Interviewer: The target is a phospholipid-binding protein from Actinomycetes, with this sequence: MEAPQYVAARVQQALAEDERTTELGIRVDVRGEQLFLRGQVTSEERRDLIAGVAEEAAPGLAVRNELTVADIREPGGEEKL

The starting minibinder is: MSIEEIIRRYLKRHYDDYGSDYAFYRWAKEDLRRVKAADRGEPDSGGFALMSPEDRRLFWQLVLEFIKEHSPYYYEKLKRDFQ

This is the structural model for those sequences.
Amino acid sequence: MEAPQYVAARVQQALAEDERTTELGIRVDVRGEQLFLRGQVTSEERRDLIAGVAEEAAPGLAVRNELTVADIREPGGEEKL
Amino acid sequence: MSIEEIIRRYLKRHYDDYGSDYAFYRWAKEDLRRVKAADRGEPDSGGFALMSPEDRRLFWQLVLEFIKEHSPYYYEKLKRDFQ
Repeated sequence: MEAPQYVAARVQQALAEDERTTELGIRVDVRGEQLFLRGQVTSEERRDLIAGVAEEAAPGLAVRNELTVADIREPGGEEKL
Repeated sequence: MSIEEIIRRYLKRHYDDYGSDYAFYRWAKEDLRRVKAADRGEPDSGGFALMSPEDRRLFWQLVLEFIKEHSPYYYEKLKRDFQ
């Protein structure tokens, strides 16, 4: 059984290096037999994709996808103009 | 691939995903805040806590370089946010 911090680092590296995800801002936490994904992403599709890559990188852990979709689309006009 | 190449790809993907200079600016501001949190050892640092201090500094430089290329207005605003 690998130490939790080693598994988390491996998954984080996979998220950064995989062309499908290329993600740097996500926090990965491993506790027991679970892997938690925390942070914000741009879409539900991306949220699901990241979980899939994490599952591939850490087979045998139950992925708990706690990512949220950020609603930062433009307000009723740009802040400056 | 190098960390620089990873960062550049991350920024381009997020710029393309966000769909506007404003939305990218807002995301970049939060990323830079998390980088500062990581530098301070604070909990809200996201994945940046796993980067070395050198790589976090490179990330900062590349964010500014990227946003300057796309929006001089938001580049100046982002710099002011962190003064």

Designer: All structures and binding effects discussed here are model predictions, not experimental findings.

Interviewer: The first variant combines R9K and G47F. Binder R9 salt-bridges target E19 and touches T22, while binder G47, in a loop, makes a backbone hydrogen bond with target I26. Do these changes strengthen the binder's hold?

Designer: Yes, predicted binding is much stronger, and this becomes the reference, the design that changes build on. Binder K9 keeps the salt bridge and adds a hydrogen bond to the target's E19 backbone. Binder F47 trades its backbone bond for packing against target Q12, Q13, A16 and L24. Covering that partly nonpolar patch plausibly helps, though either change could contribute.

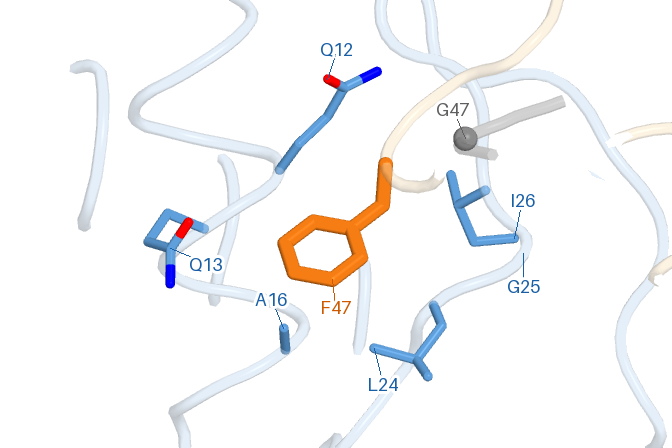
G47F near target Q12, Q13, A16, L24 and I26, with the old side chain gray, the new one orange and target residues blue. Only one of the repeated predictions is pictured each time, with dashes for its possible hydrogen bonds; a bond that most other predictions lack is treated as absent in the text.

Interviewer: Binder R13 hydrogen-bonds to the target backbone at E19 and T21, close to the like charge of target R46. Binder R34 lies against target R27. Do R13F and R34K give better affinity?

Designer: No, predicted affinity is poorer. Binder F13 rests on target T22 and R46, and binder K34 bonds to the target's G25 backbone. Losing the arginine's hydrogen bonds may outweigh any relief from repulsion, but the two effects aren't separated.

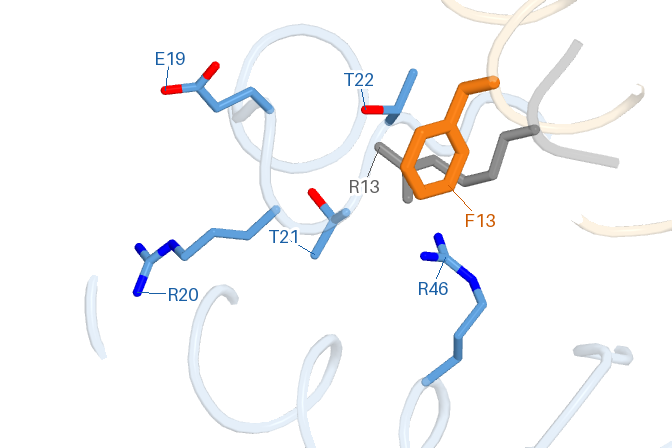
R13F beside target E19, T21, T22 and R46.

Interviewer: Binder loop residue F48 only grazes target L24. With F48Y, would the complex be more or less stable?

Designer: Less stable, in the model. The tyrosine sits against target L24, but hydrogen bonds from binder K9 to target E19 and binder D17 to target T42 disappear. The cost may be indirect, since the local contact doesn't explain it.

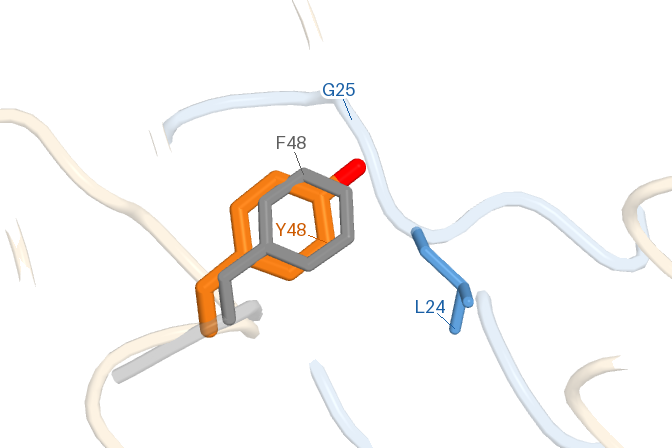
F48Y beside target L24 and G25.

Interviewer: In the binder's first helix, Y10 lies across target T22, E23 and L24, and binder D17 hydrogen-bonds to target T42. Does a variant with Y10K and D17Y bind more tightly or more loosely?

Designer: Far more loosely, by prediction. No reliable bound arrangement emerges, so I can't describe new contacts or divide the blame.

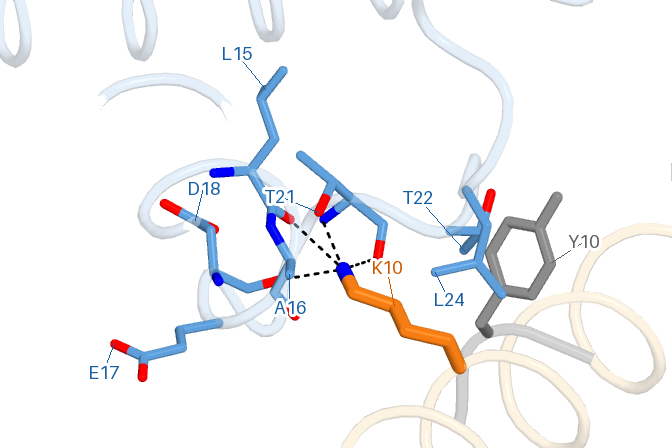
Y10K with target A16, T21, T22 and L24.

Interviewer: Binder loop residue L50 touches target A9. Is binding preserved, improved or reduced following L50N?

Designer: Predicted binding is reduced. The asparagine only brushes target A9 and Q12. Binder S45 gains hydrogen bonds to target Q12 and V28, but these apparently don't make up for leucine's nonpolar contact.

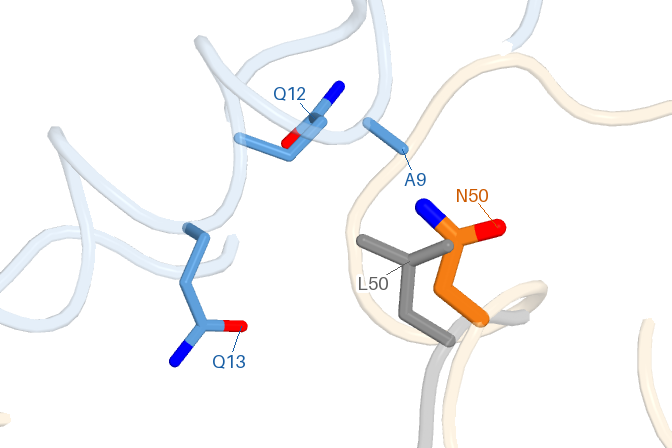
L50N near target A9, Q12 and Q13.

Interviewer: Y10K now comes with R26E, replacing the ring over target T22, E23 and L24 and a second-helix arginine touching target I72. Does this pair strengthen binding?

Designer: No, modelled binding gets much weaker. Binder E26 still touches target I72, while binder K10 bonds to the target backbone at L15, A16, D18 and T21. Those bonds may not repay losing the ring and stripping water from a charge, though R26E could also matter.

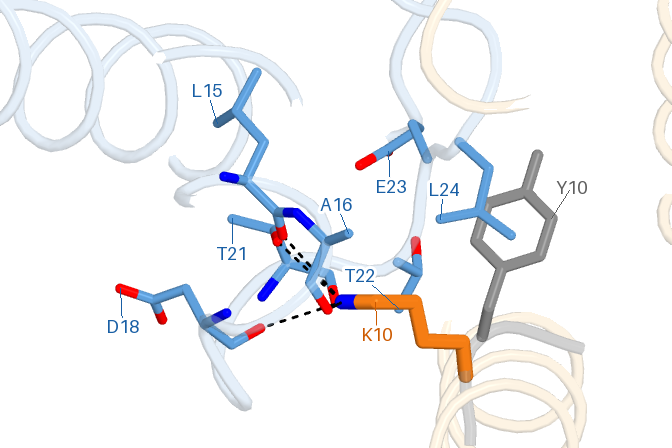
Y10K among target L15, A16, D18, T21, T22 and L24.

Interviewer: Binder K9 pairs with target E19, and binder F47 covers target Q12, Q13, A16 and L24. Do K9N and F47G give better affinity than the reference?

Designer: No, computed affinity is far poorer. Binder N9 hardly reaches target T22, and binder G47 recovers its backbone bond to target I26. That bond seems a poor exchange for the ring's packing and the salt bridge together.

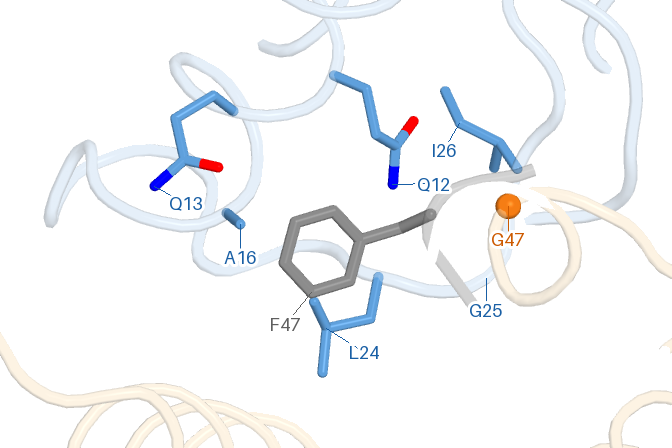
F47G near target Q12, Q13, A16, L24 and I26.

Interviewer: Y10N alone replaces the ring spanning target T22, E23 and L24. Would the complex be more or less stable?

Designer: It is predicted to be less stable. The asparagine bonds to the target's T22 backbone and keeps packing only against L24. This suggests that tyrosine's broad surface is worth more here than an added hydrogen bond.

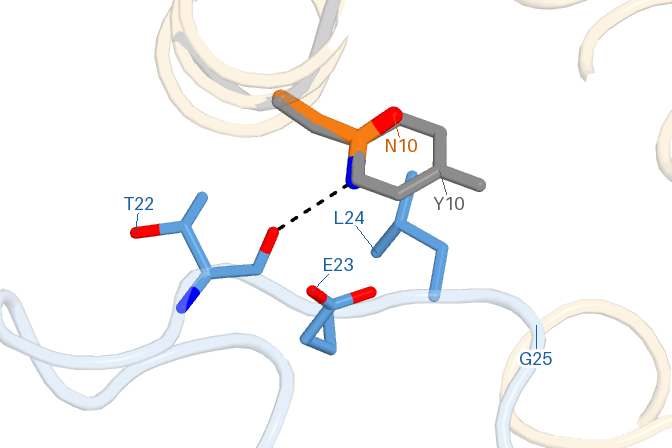
Y10N beside target T22, E23, L24 and G25.

Interviewer: Binder L50 touches target A9, and binder Y73, in the fourth helix, skims target E79. With L50Y and Y73I, is binding tighter or looser?

Designer: Looser, in the prediction. Binder Y50 reaches target A9 and Q12, while binder I73 makes no lasting contact. Packing from the binder's second helix onto target V41 and I72 is also lost, which may offset the ring's wider reach.

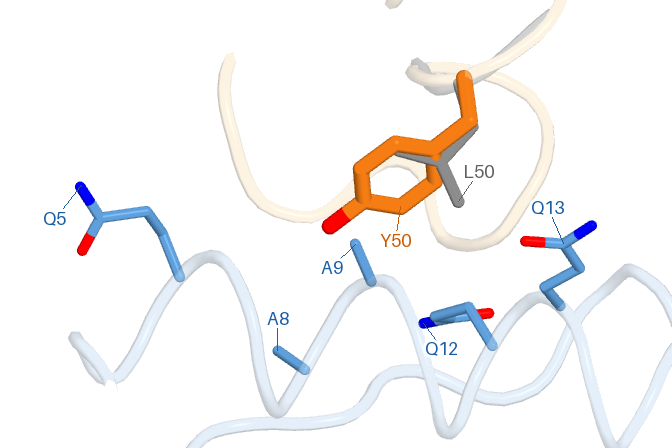
L50Y near target A9 and Q12.

Interviewer: Binder D31, in the second helix, scarcely meets target G25. Does D31E preserve, improve or reduce binding?

Designer: It improves predicted binding and joins the reference. The glutamate itself still scarcely meets the target. However, binder Y10 gains a hydrogen bond to the target's G25 backbone. Binder R13 gains a salt bridge with target E23 and swaps its backbone partner E19 for T22. The longer side chain may work by settling its neighbours.

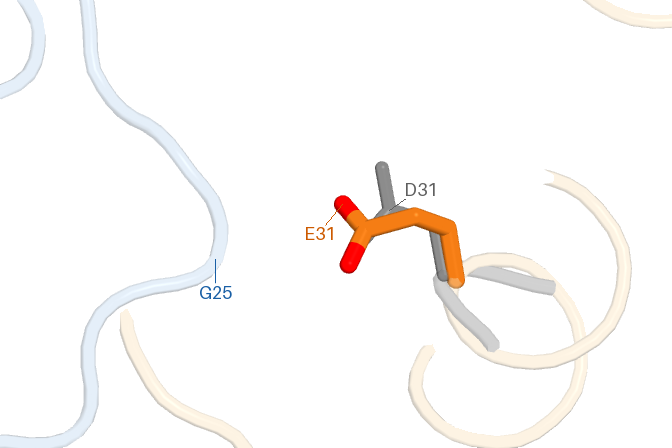
D31E beside target G25.

Interviewer: Binder Y10 now has that bond as well as its packing, and binder L50 still rests on target A9. Do Y10Q and L50Y strengthen the hold?

Designer: No, it is expected to be much weaker. Binder Q10 retains only target L24, binder Y50 touches target A9 and Q12, and binder R13 loses its salt bridge. Removing the Y10 ring is a plausible cause, although L50Y may share the cost.

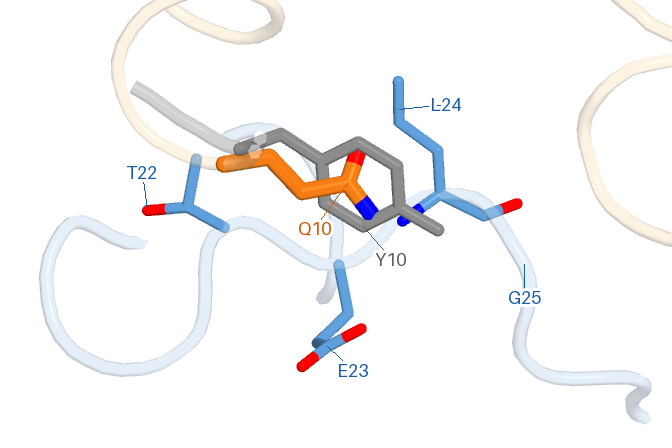
Y10Q beside target T22, E23, L24 and G25.

Interviewer: In this reference, binder F48 sits against target L24. Does F48Y give better affinity here?

Designer: No, predicted affinity is about equal, so the reference stays. The tyrosine keeps that contact, and binder R34 gains a bond to the target's G25 backbone. The hydroxyl appears to offer no advantage in either background.

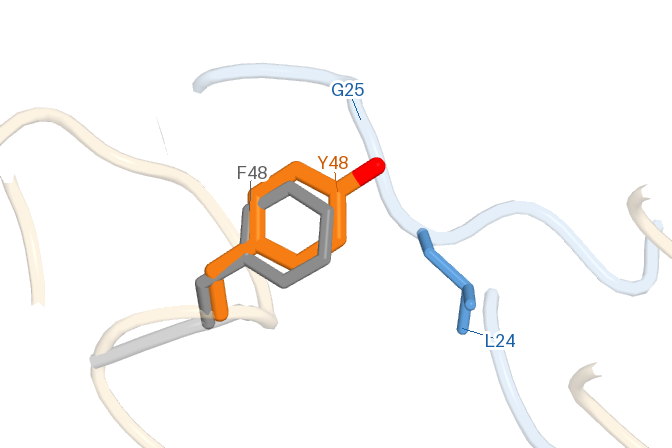
F48Y with target L24 and G25.

Interviewer: Two binder loop residues are next: D44 leans on target R27, while binder S71 has no consistent partner. Would D44G and S71A make the complex more or less stable?

Designer: About equally stable, as modelled, and neither is carried forward from this variant. The glycine only grazes target R27, and the alanine has no steady contact either. The aspartate's contact seems dispensable.

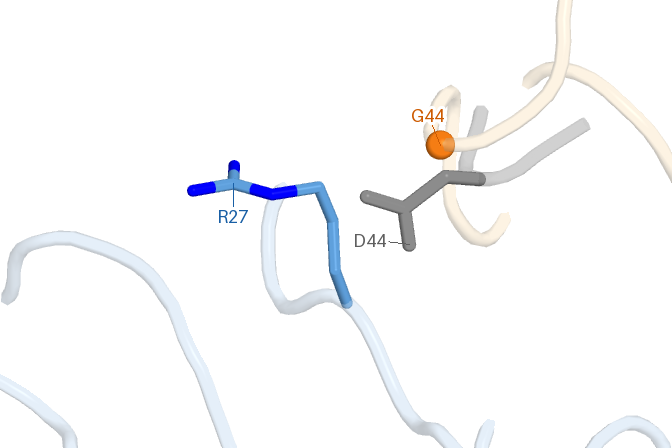
D44G beside target R27.

Interviewer: L50N returns on the current reference, again replacing the leucine against target A9. Does it bind more tightly or more loosely?

Designer: More loosely, the model says, even though the asparagine now hydrogen-bonds to target Q12. A polar amide probably suits the methyl group of target A9 less well than leucine does.

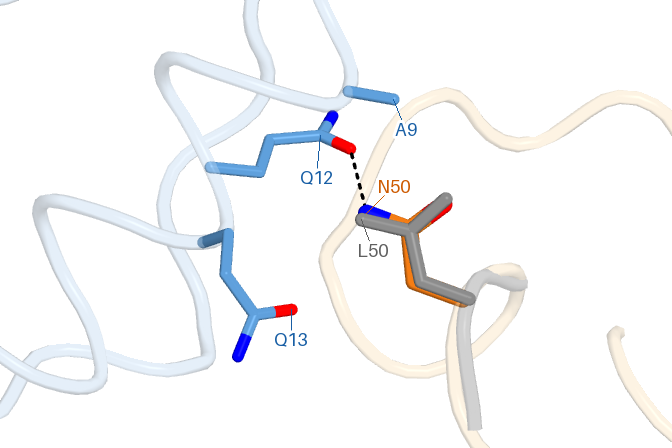
L50N with target A9, Q12 and Q13.

Interviewer: L50K replaces that same leucine, and Y74H replaces a fourth-helix tyrosine lying against target K80. Is binding preserved, improved or reduced?

Designer: Greatly reduced, by prediction. The binder can't be placed with confidence, so contacts offer no explanation, and either change could be responsible.

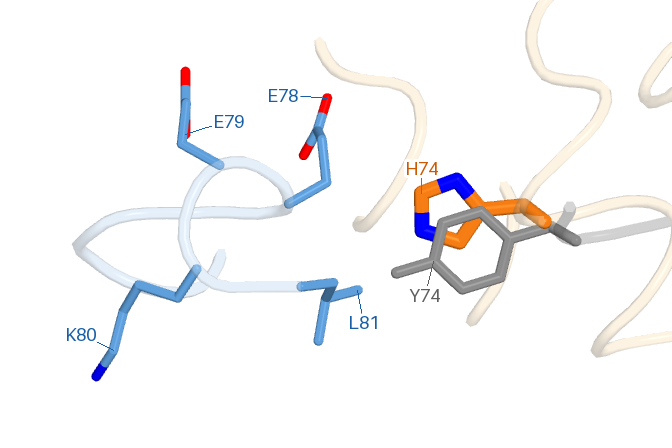
Y74H with target E78, E79, K80 and L81.

Interviewer: Binder Y22, in the second helix, spans target G77, E78 and E79, and binder F48 touches target L24. Do Y22V and F48L strengthen binding?

Designer: No, computed binding gets weaker. Binder V22 has no stable contact, and binder L48 only just reaches target L24. Both smaller side chains probably fall short of surfaces the rings cover.

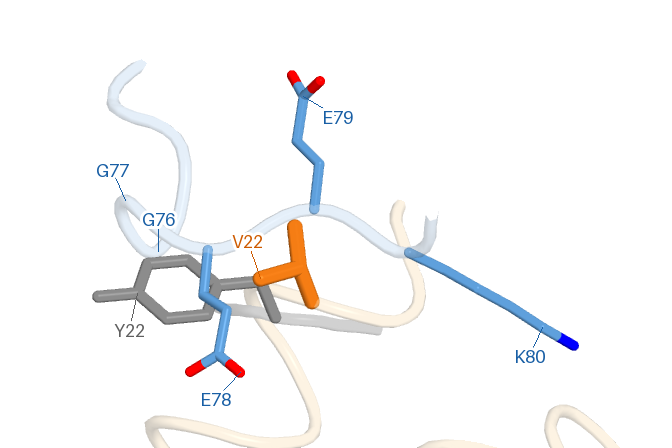
Y22V near target G77, E78 and E79.

Interviewer: Binder R34 sits near the positive charge of target R27, which binder D44 touches. Do R34K and D44G together give better affinity?

Designer: Yes, predicted affinity is better, and both enter the reference. Binder K34 bonds to the target's G25 backbone without the close charge repulsion, while binder G44 only brushes target R27. Binder K77 also gains a salt bridge with target E79. The lysine is a tempting explanation, since D44G with S71A is neutral, but no variant isolates it.

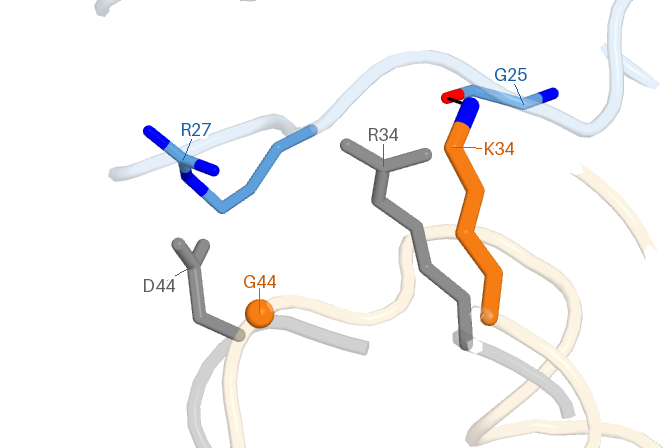
R34K and D44G near target G25 and R27.

Interviewer: Binder F47 covers target Q12, Q13, A16 and L24 and shares a backbone hydrogen bond with that leucine, which binder F48 also touches. Would F47I and F48Y make the complex more or less stable?

Designer: Far less stable in the model, and the binder shifts position. Binder I47 lies against target L24, G25 and R27, binder Y48 loses steady contact, and binder K9 and Y10 lose their bonds to the target backbone. Branched isoleucine may be unable to cover the patch as a flat ring does, though F48Y may contribute.

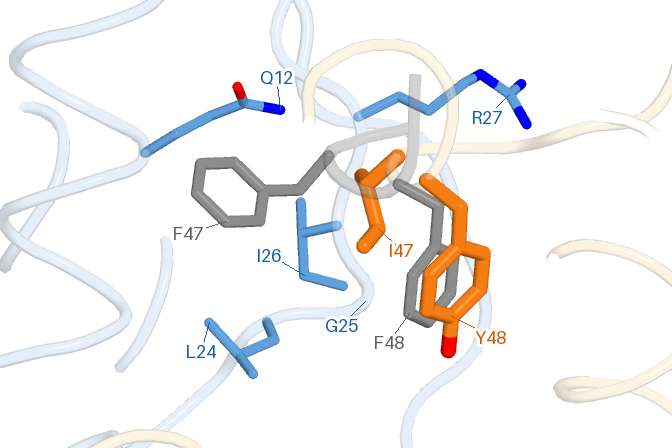
F47I and F48Y near target Q12, L24, G25 and R27, with the old binder laid onto the new pose.

Interviewer: Which design is best overall?

Designer: The one carrying R9K, D31E, R34K, D44G and G47F. It is predicted to bind far better than the start, with a confidently modelled interface. Its sequence is: MSIEEIIRKYLKRHYDDYGSDYAFYRWAKEELRKVKAADRGEPGSGFFALMSPEDRRLFWQLVLEFIKEHSPYYYEKLKRDFQ

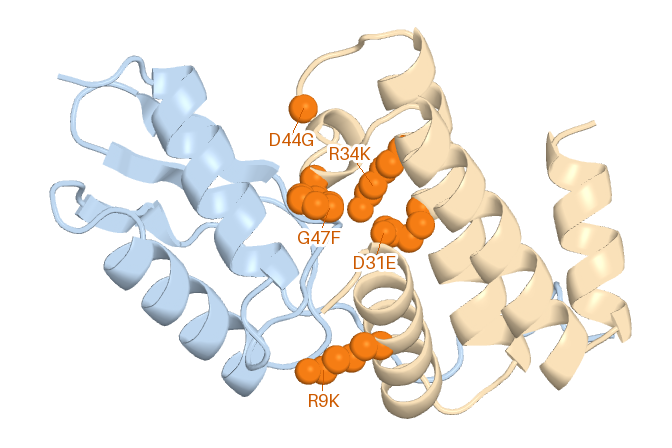
The whole final complex, with the target pale blue, the binder pale orange and side chains that differ from the start as orange spheres.

Interviewer: What does this target want from a binder?

Designer: The predictions favor aromatic rings around target L24: binder F47 over target Q12, Q13 and A16, and binder Y10 along target T22 to G25. Binder F48 supports them, while binder L50 supplies a nonpolar contact with target A9.

Around that core, they favor lysine or arginine reaching the target backbone: binder K9 to target E19, binder R13 to target T21 and T22, with a salt bridge to E23, and binder K34 to target G25. The best design also keeps binder D17 on target T42 and binder Y22 near target E79. Evidence for these positions, and for F47, comes from paired changes. Glutamate at binder position 31 helps on its own, apparently indirectly.

The predictions argue against lysine or amide side chains at binder position 10, asparagine at 50, and shrinking the rings at 22, 47 and 48. Here, a new hydrogen bond generally does not repay lost packing.